Researcher: The target is the sulfur carrier subunit of molybdopterin synthase from Bacteroidota: MKSFKILTFGITREITGQSPLIFESDAANVSELKSALMQQFPALKDLKSLAISVNQQYAEDFDKLETKDEIALIPPVAGG

The starting binder is an antibody Fv: VH: QITLKESGPTLVKPTQTLTLTCTFSGFSLSNDIELFSWIRQPPGKALEWLASILGDAPLDNNPSLKSRLTVTKDTSKNQVVLTMTNMDPVDTATYYCARLSRRRYTNDESGIWGQGTLVTVSS VL: DIQMTQSPSSLSTSVGDRVTITCRASQDILEWLAWYQQKPGKAPKLLIYAADDLESGVASRFSGSGSGTDFTFTISSLQPEDVATYFCQQDFFFPWTFGQGTKLEIK

Here is the predicted structure of the unmutated complex.
Amino acid sequence: MKSFKILTFGITREITGQSPLIFESDAANVSELKSALMQQFPALKDLKSLAISVNQQYAEDFDKLETKDEIALIPPVAGG
Amino acid sequence: QITLKESGPTLVKPTQTLTLTCTFSGFSLSNDIELFSWIRQPPGKALEWLASILGDAPLDNNPSLKSRLTVTKDTSKNQVVLTMTNMDPVDTATYYCARLSRRRYTNDESGIWGQGTLVTVSS
Amino acid sequence: DIQMTQSPSSLSTSVGDRVTITCRASQDILEWLAWYQQKPGKAPKLLIYAADDLESGVASRFSGSGSGTDFTFTISSLQPEDVATYFCQQDFFFPWTFGQGTKLEIK
């Protein structure tokens, strides 16, 4: 079980209740982390999209994660 | 190379509002979500984090300064702006802007700071 | 707030010596600790992040170790250009906080 530090903003902060969020998970990649987060915080599934940044770059689903990574839940951009 | 430069007044009177601008420039790989931070250092004292913005989303400000701080970003001008209200002589410090990137899989420098600007608050 | 306490507050030693500086967090910060070097009149320079990861372009004589609450910064063989003040910083929880600094001088 790993402890991830996850920054949350706007609606993602409202849903998770805190920023930074300390999240315990065995997730090895971004896809697994999204799934674990949506399991614990079901309201995240209602978002138009849930983008994850890793070390200040948008991340792909298969990107690996380590507990030293800076992770953020980027809320949907209201742009159209 | 990416560079940052702080600009704004160097002398402010108590109760006035301070506005500092951080202008960034340089050529880098495209990155839509960079973390910019404002950090200050009173003479002879420890650094103090003030506020940050990730992409267009502000982080929570340092709670000791509460609602005195506002950080905004204007991408079209390559600027990040700090506004700090109700200045007091204890706020005298060198103010830095910094881009604090954590790029684990590249040789890019992950922490870039401006040279800093000394702001003196006195009557 | 998480308080960061450095030891020693100042240190004077010789070129070629091994230098050790410690930093203690008031609560568990896992590995979310950075080390900075600051020379007079200059901005801080990041040396170590995530407790033990060396920043790009930083000399290999600098290293960090630790997790939890106790962290160590080491210069394996002090060089004249290493005269500076060194700070630890936690970036685990807001507000991010810095140690008071260790002033390093050469005898």

How does it sit?

Modeller: All structures and binding effects here are inferred by computation, not measured. Numbering runs sequentially along each chain; binder residues are marked heavy or light, and the others are the target's.

The heavy loops cover target Phe9, Gln56 and Tyr58, with salt bridges from heavy Asp60 to Arg13 and from heavy Arg104 to Glu66 and Asp69. Light Asp52 and Asp53 pair with target Lys68, while CDR-L3 lies along Lys5, Leu7, Ser19, Pro20 and Ile22.

Researcher: What does heavy p.Ile33Leu do in CDR-H1?

Modeller: It is predicted to be harmless, with no gain. Leucine keeps the Gln56 and Tyr58 contacts and reaches Ile74, and heavy Arg103 meets Gln57. However, heavy Leu35 loses its backbone hydrogen bond to Gln56, perhaps offsetting those additions.

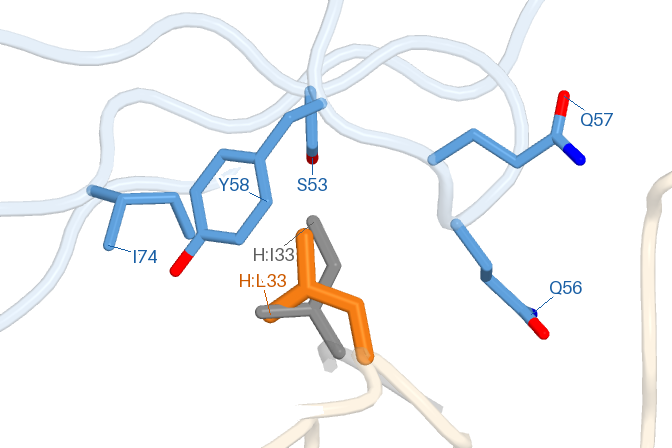
Heavy p.Ile33Leu near target Gln56, Tyr58 and Ile74, with the old side chain gray, the new one orange and target residues blue. Dashes in these pictures mark polar contacts in a single prediction; the discussion ignores those that don't recur across predictions.

Researcher: And heavy p.Arg102Asn, in CDR-H3?

Modeller: Computed binding holds steady. Arginine hydrogen-bonds to the Lys68 backbone and, through its own backbone, to Asn55. The shorter asparagine only grazes Asn55 and Glu70, so those bonds seem dispensable.

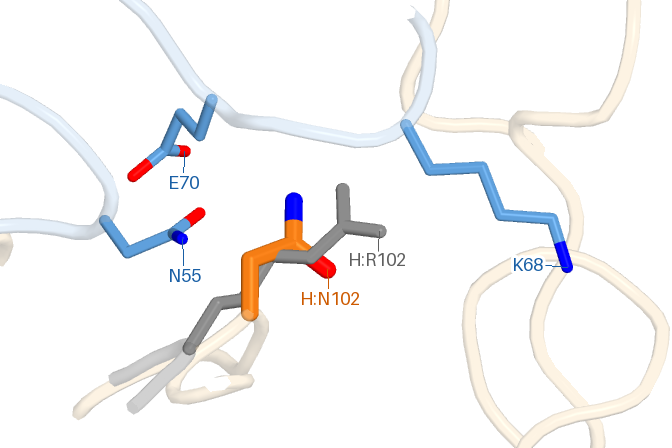
Heavy p.Arg102Asn with target Asn55, Lys68 and Glu70.

Researcher: What about heavy p.Ala57Ser in CDR-H2?

Modeller: This mutation is expected neither to help nor to hurt. Both small side chains rest against Phe9, and the hydroxyl apparently adds little.

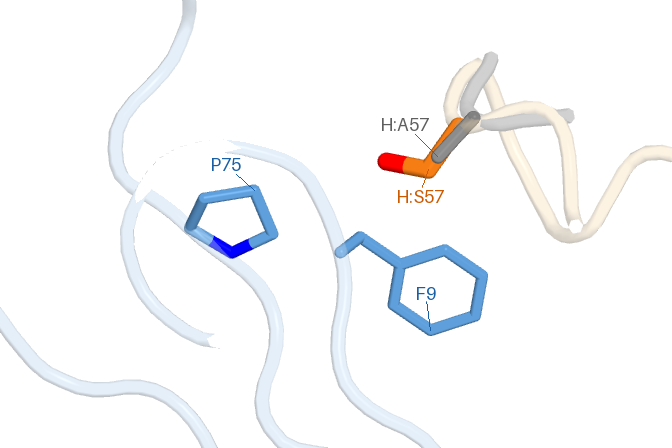
Heavy p.Ala57Ser beside target Phe9 and Pro75.

Researcher: Heavy p.Glu34Gln removes a charge from CDR-H1. What follows?

Modeller: The modelled interface is about as good as before. Acid and amide alike only brush Gln56, so there is no salt bridge to lose.

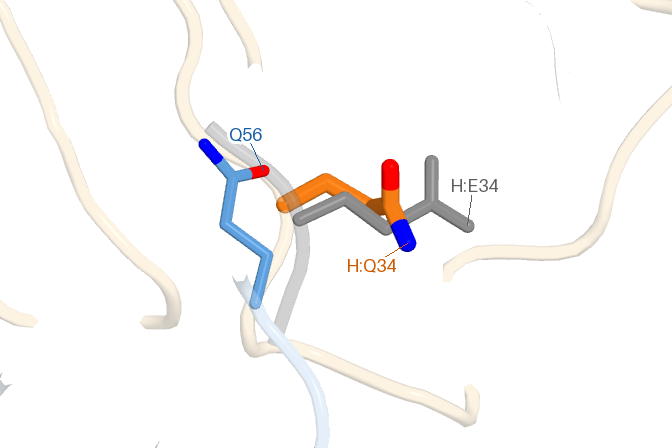
Heavy p.Glu34Gln near target Gln56.

Researcher: And removing one from CDR-H2, with heavy p.Asp60Thr?

Modeller: Computed binding goes down. Neutral threonine hardly reaches Arg13, and the missing salt bridge is the likely cost. The backbone hydrogen bond from light Ala50 to Lys68 also disappears.

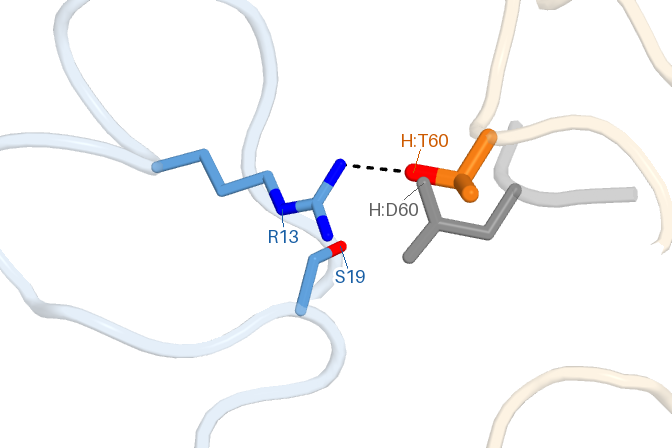
Heavy p.Asp60Thr with target Arg13 and Ser19.

Researcher: How does heavy p.Asp60Trp fare?

Modeller: It is predicted to be very harmful. This mutant cannot be placed reliably on the target, so its contacts are unknown. Tryptophan cannot supply the charge that pairs with Arg13, and its bulk may compound the loss.

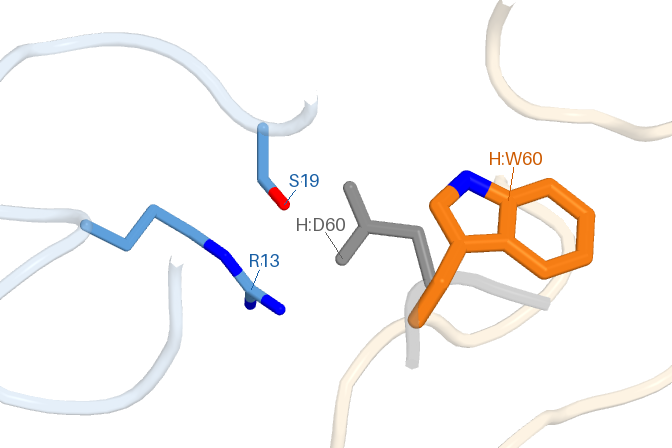
Heavy p.Asp60Trp with target Arg13 and Ser19.

Researcher: What happens with light p.Asp91Tyr in CDR-L3?

Modeller: The modelled interface deteriorates. The backbone hydrogen bond to Lys5 survives, but those from heavy Leu35 to Gln56 and light Ala50 to Lys68 vanish, and light Phe94 leaves Ser19. Accommodating the ring may shift the whole binder.

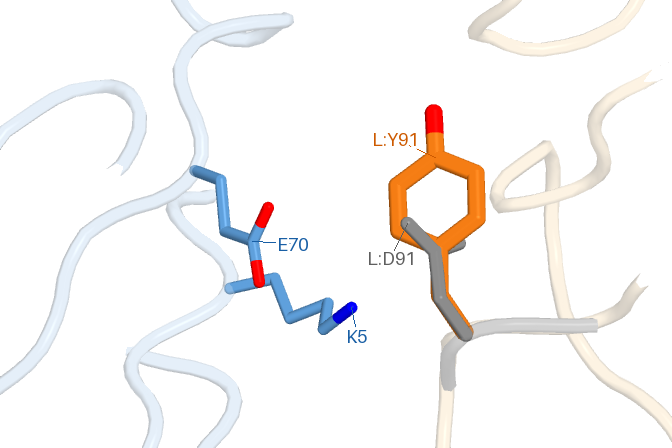
Light p.Asp91Tyr near target Lys5 and Glu70, with the old binder superimposed on the new pose.

Researcher: And next door, light p.Phe92Leu?

Modeller: Computed binding stays about level. Leucine retains the Ile22 contact and adds Lys5, suggesting that an aromatic ring is unnecessary here.

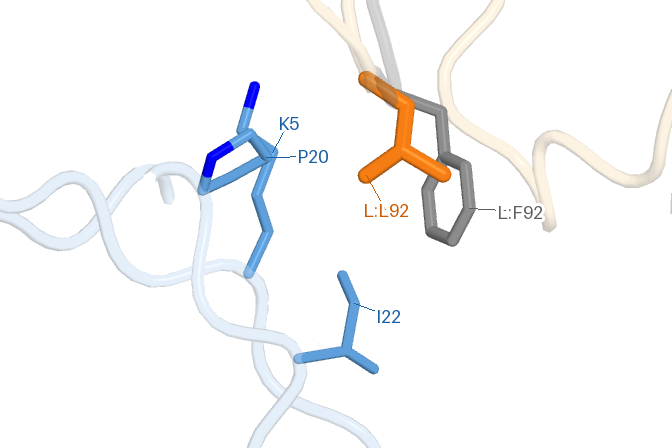
Light p.Phe92Leu among target Lys5, Pro20 and Ile22.

Researcher: Light p.Ala50Asp puts another acid in CDR-L2. What is the effect?

Modeller: It is expected to hurt. Aspartate still lies against Lys68, but loses alanine's backbone hydrogen bond and forms no salt bridge. With light Asp52 and Asp53 already engaging that lysine, another acid may just crowd like charges together.

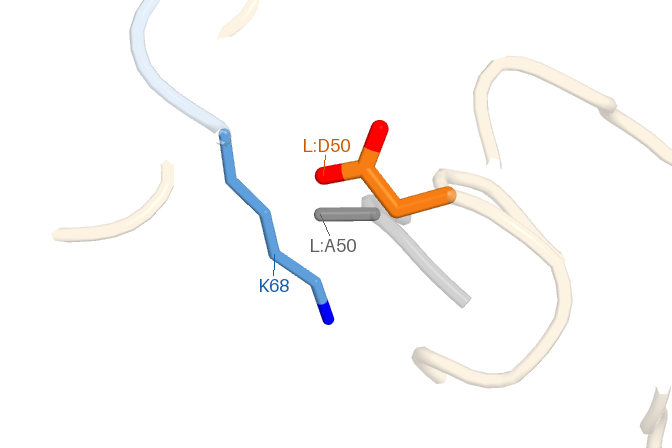
Light p.Ala50Asp beside target Lys68.

Researcher: What about reversing a charge with heavy p.Glu34Arg?

Modeller: The reversal is predicted to be harmless, without benefit. Arginine skims Gln56 as glutamate does, although heavy Arg102 gains contact with that glutamine. Negative, neutral and positive side chains all seem acceptable here.

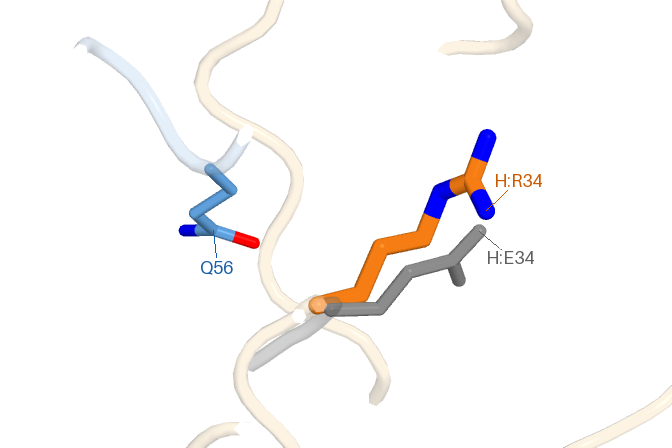
Heavy p.Glu34Arg near target Gln56.

Researcher: And the reversal heavy p.Asp60Lys?

Modeller: Here computed binding goes down. Lysine scarcely meets the similarly charged Arg13, and a new bond between the backbones of heavy Asn31 and target Tyr58 apparently cannot replace the salt bridge. The starting design remains the running best.

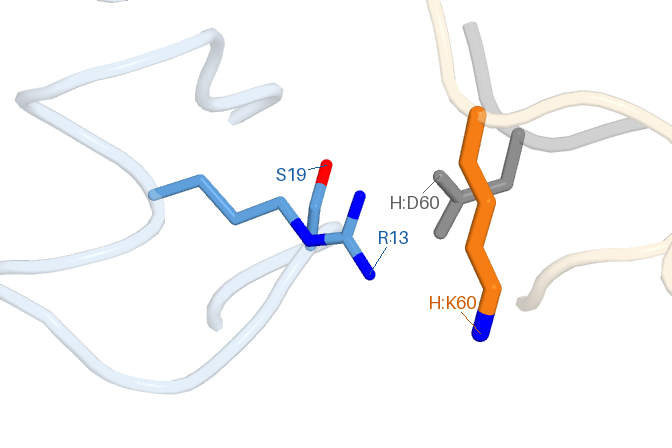
Heavy p.Asp60Lys with target Arg13 and Ser19.

Researcher: What does light p.Phe93Leu do in CDR-L3?

Modeller: It is predicted to be helpful, and this mutant becomes the running best. Phenylalanine contacts Pro20, whereas leucine reaches both Pro20 and Ile22. Its branched tip probably fits this nonpolar patch better than a flat ring.

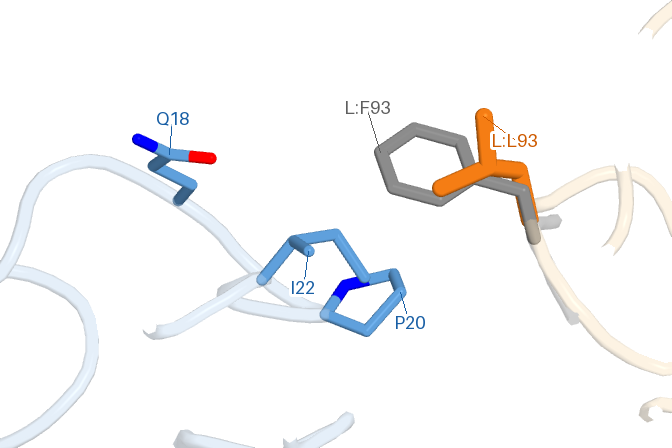
Light p.Phe93Leu beside target Pro20 and Ile22.

Researcher: From there, what about light p.Leu93Val?

Modeller: The modelled interface deteriorates sharply. Valine, one carbon shorter, loses Ile22 and only grazes Pro20. Being hydrophobic seems insufficient without the reach, and leucine stays.

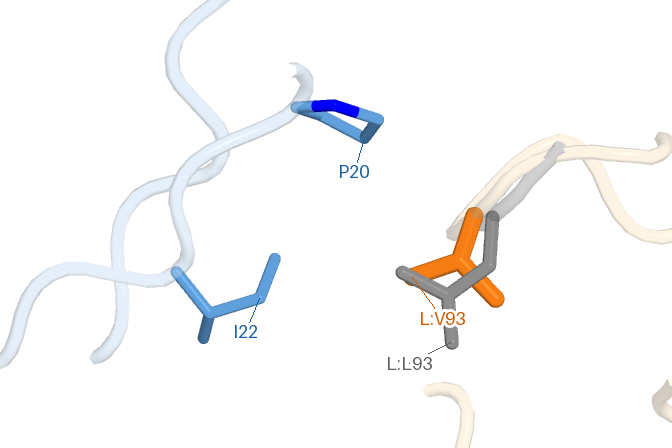
Light p.Leu93Val beside target Pro20 and Ile22.

Researcher: And the neighbouring light p.Phe94Tyr?

Modeller: That is expected to hurt badly. The ring keeps Leu7 and Pro20 but loses Ser19, while heavy Ile33 parts from Gln56 and Gln57. The added hydroxyl may be hard to accommodate on this largely nonpolar surface, disturbing the fit farther away.

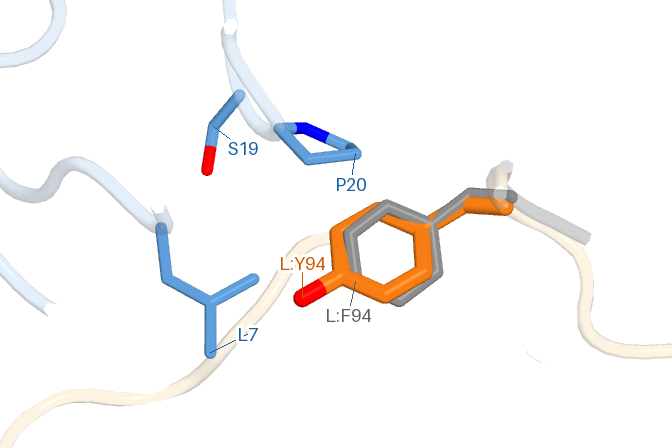
Light p.Phe94Tyr with target Leu7, Ser19 and Pro20.

Researcher: How does light p.Asp91Tyr behave now that light Leu93 is present?

Modeller: Computed binding goes down steeply. Again the backbone bond to Lys5 persists, but now light Leu93 loses Ile22. In both backgrounds the lost contacts lie elsewhere, consistent with tyrosine's bulk displacing other residues.

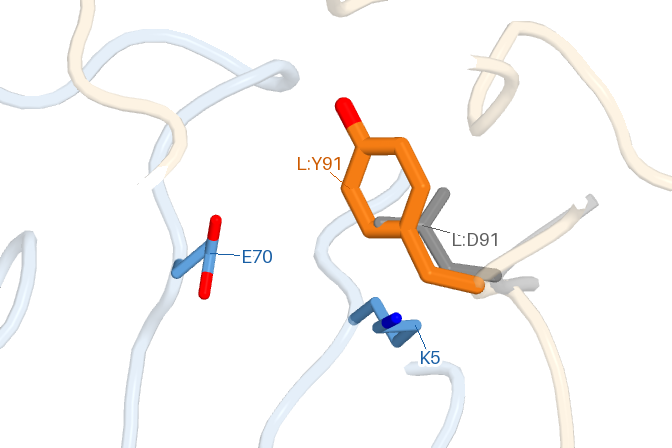
Light p.Asp91Tyr near target Lys5 and Glu70.

Researcher: What comes of heavy p.Leu54Phe in CDR-H2?

Modeller: The modelled interface improves, so this mutation joins light Leu93 in the running best. Phenylalanine keeps leucine's contact with Phe9 and extends to Ala72 and Ile74. Covering more hydrophobic surface plausibly outweighs losing the backbone bond from light Ala50 to Lys68, which therefore seems inessential.

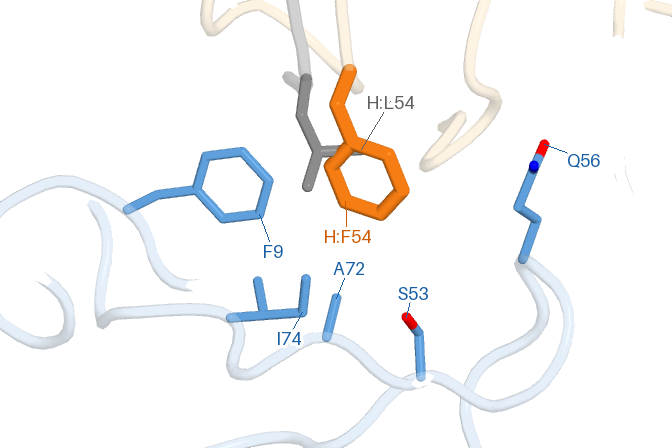
Heavy p.Leu54Phe among target Phe9, Ala72 and Ile74.

Researcher: And heavy p.Ser101Arg in CDR-H3?

Modeller: Computed binding is essentially unchanged, and serine stays. Either residue leans against Gln56, and arginine's extra length and charge find no new partner.

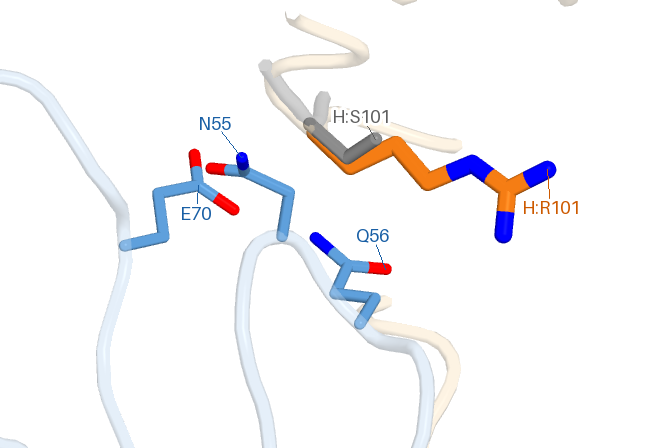
Heavy p.Ser101Arg with target Asn55, Gln56 and Glu70.

Researcher: What does heavy p.Phe54Tyr do?

Modeller: It is predicted to be harmful. Tyrosine keeps phenylalanine's contacts, adds Leu7 and Gln56, and hydrogen-bonds to Ser53, while light Ala50 regains its bond to Lys68. Yet heavy Ser101 leaves Gln56, and heavy Arg102 loses its bond to the Lys68 backbone. The contacts alone do not explain the decline; burying the hydroxyl may cost more than its bond returns.

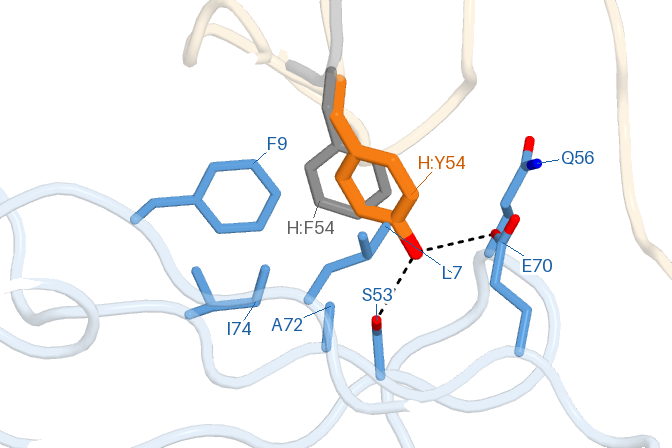
Heavy p.Phe54Tyr among target Phe9, Ser53, Gln56, Ala72 and Ile74.

Researcher: Which design is best overall?

Modeller: The one carrying light p.Phe93Leu and heavy p.Leu54Phe, whose confidently modelled interface is greatly improved over the start: VH: QITLKESGPTLVKPTQTLTLTCTFSGFSLSNDIELFSWIRQPPGKALEWLASIFGDAPLDNNPSLKSRLTVTKDTSKNQVVLTMTNMDPVDTATYYCARLSRRRYTNDESGIWGQGTLVTVSS VL: DIQMTQSPSSLSTSVGDRVTITCRASQDILEWLAWYQQKPGKAPKLLIYAADDLESGVASRFSGSGSGTDFTFTISSLQPEDVATYFCQQDFLFPWTFGQGTKLEIK

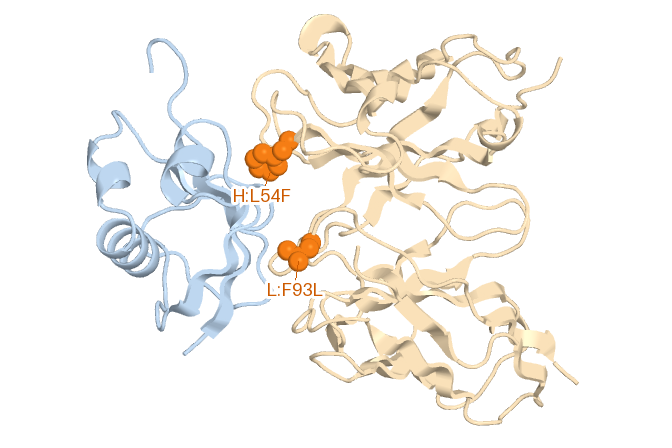
The whole final complex, with the target pale blue, the binder pale orange and side chains that differ from the start as orange spheres.

Researcher: So what does this target want from a binder?

Modeller: The predictions favor closely fitted hydrophobic side chains on two patches. Heavy Phe54 covers target Phe9, Ala72 and Ile74, while light Phe92, Leu93 and Phe94 cover target Leu7, Pro20 and Ile22. Leucine is preferred at light 93, although its Ile22 contact is absent from the final model, leaving the reason uncertain.

They also favor an acid at heavy 60, facing Arg13, since every replacement tried is expected to hurt. The salt bridges from heavy Arg104 to Glu66 and Asp69, and from light Asp52 and Asp53 to target Lys68, persist but are untested, as are the backbone bonds from heavy Leu35 and Leu100 to target Gln56. Heavy 33, 34, 57, 101 and 102 and light 92 tolerate the mutations tried.

The predictions argue against tyrosine at heavy 54, light 91 or light 94, the shorter valine at light 93, and aspartate at light 50. They appear to reward matching shape and charge more than simply adding contacts.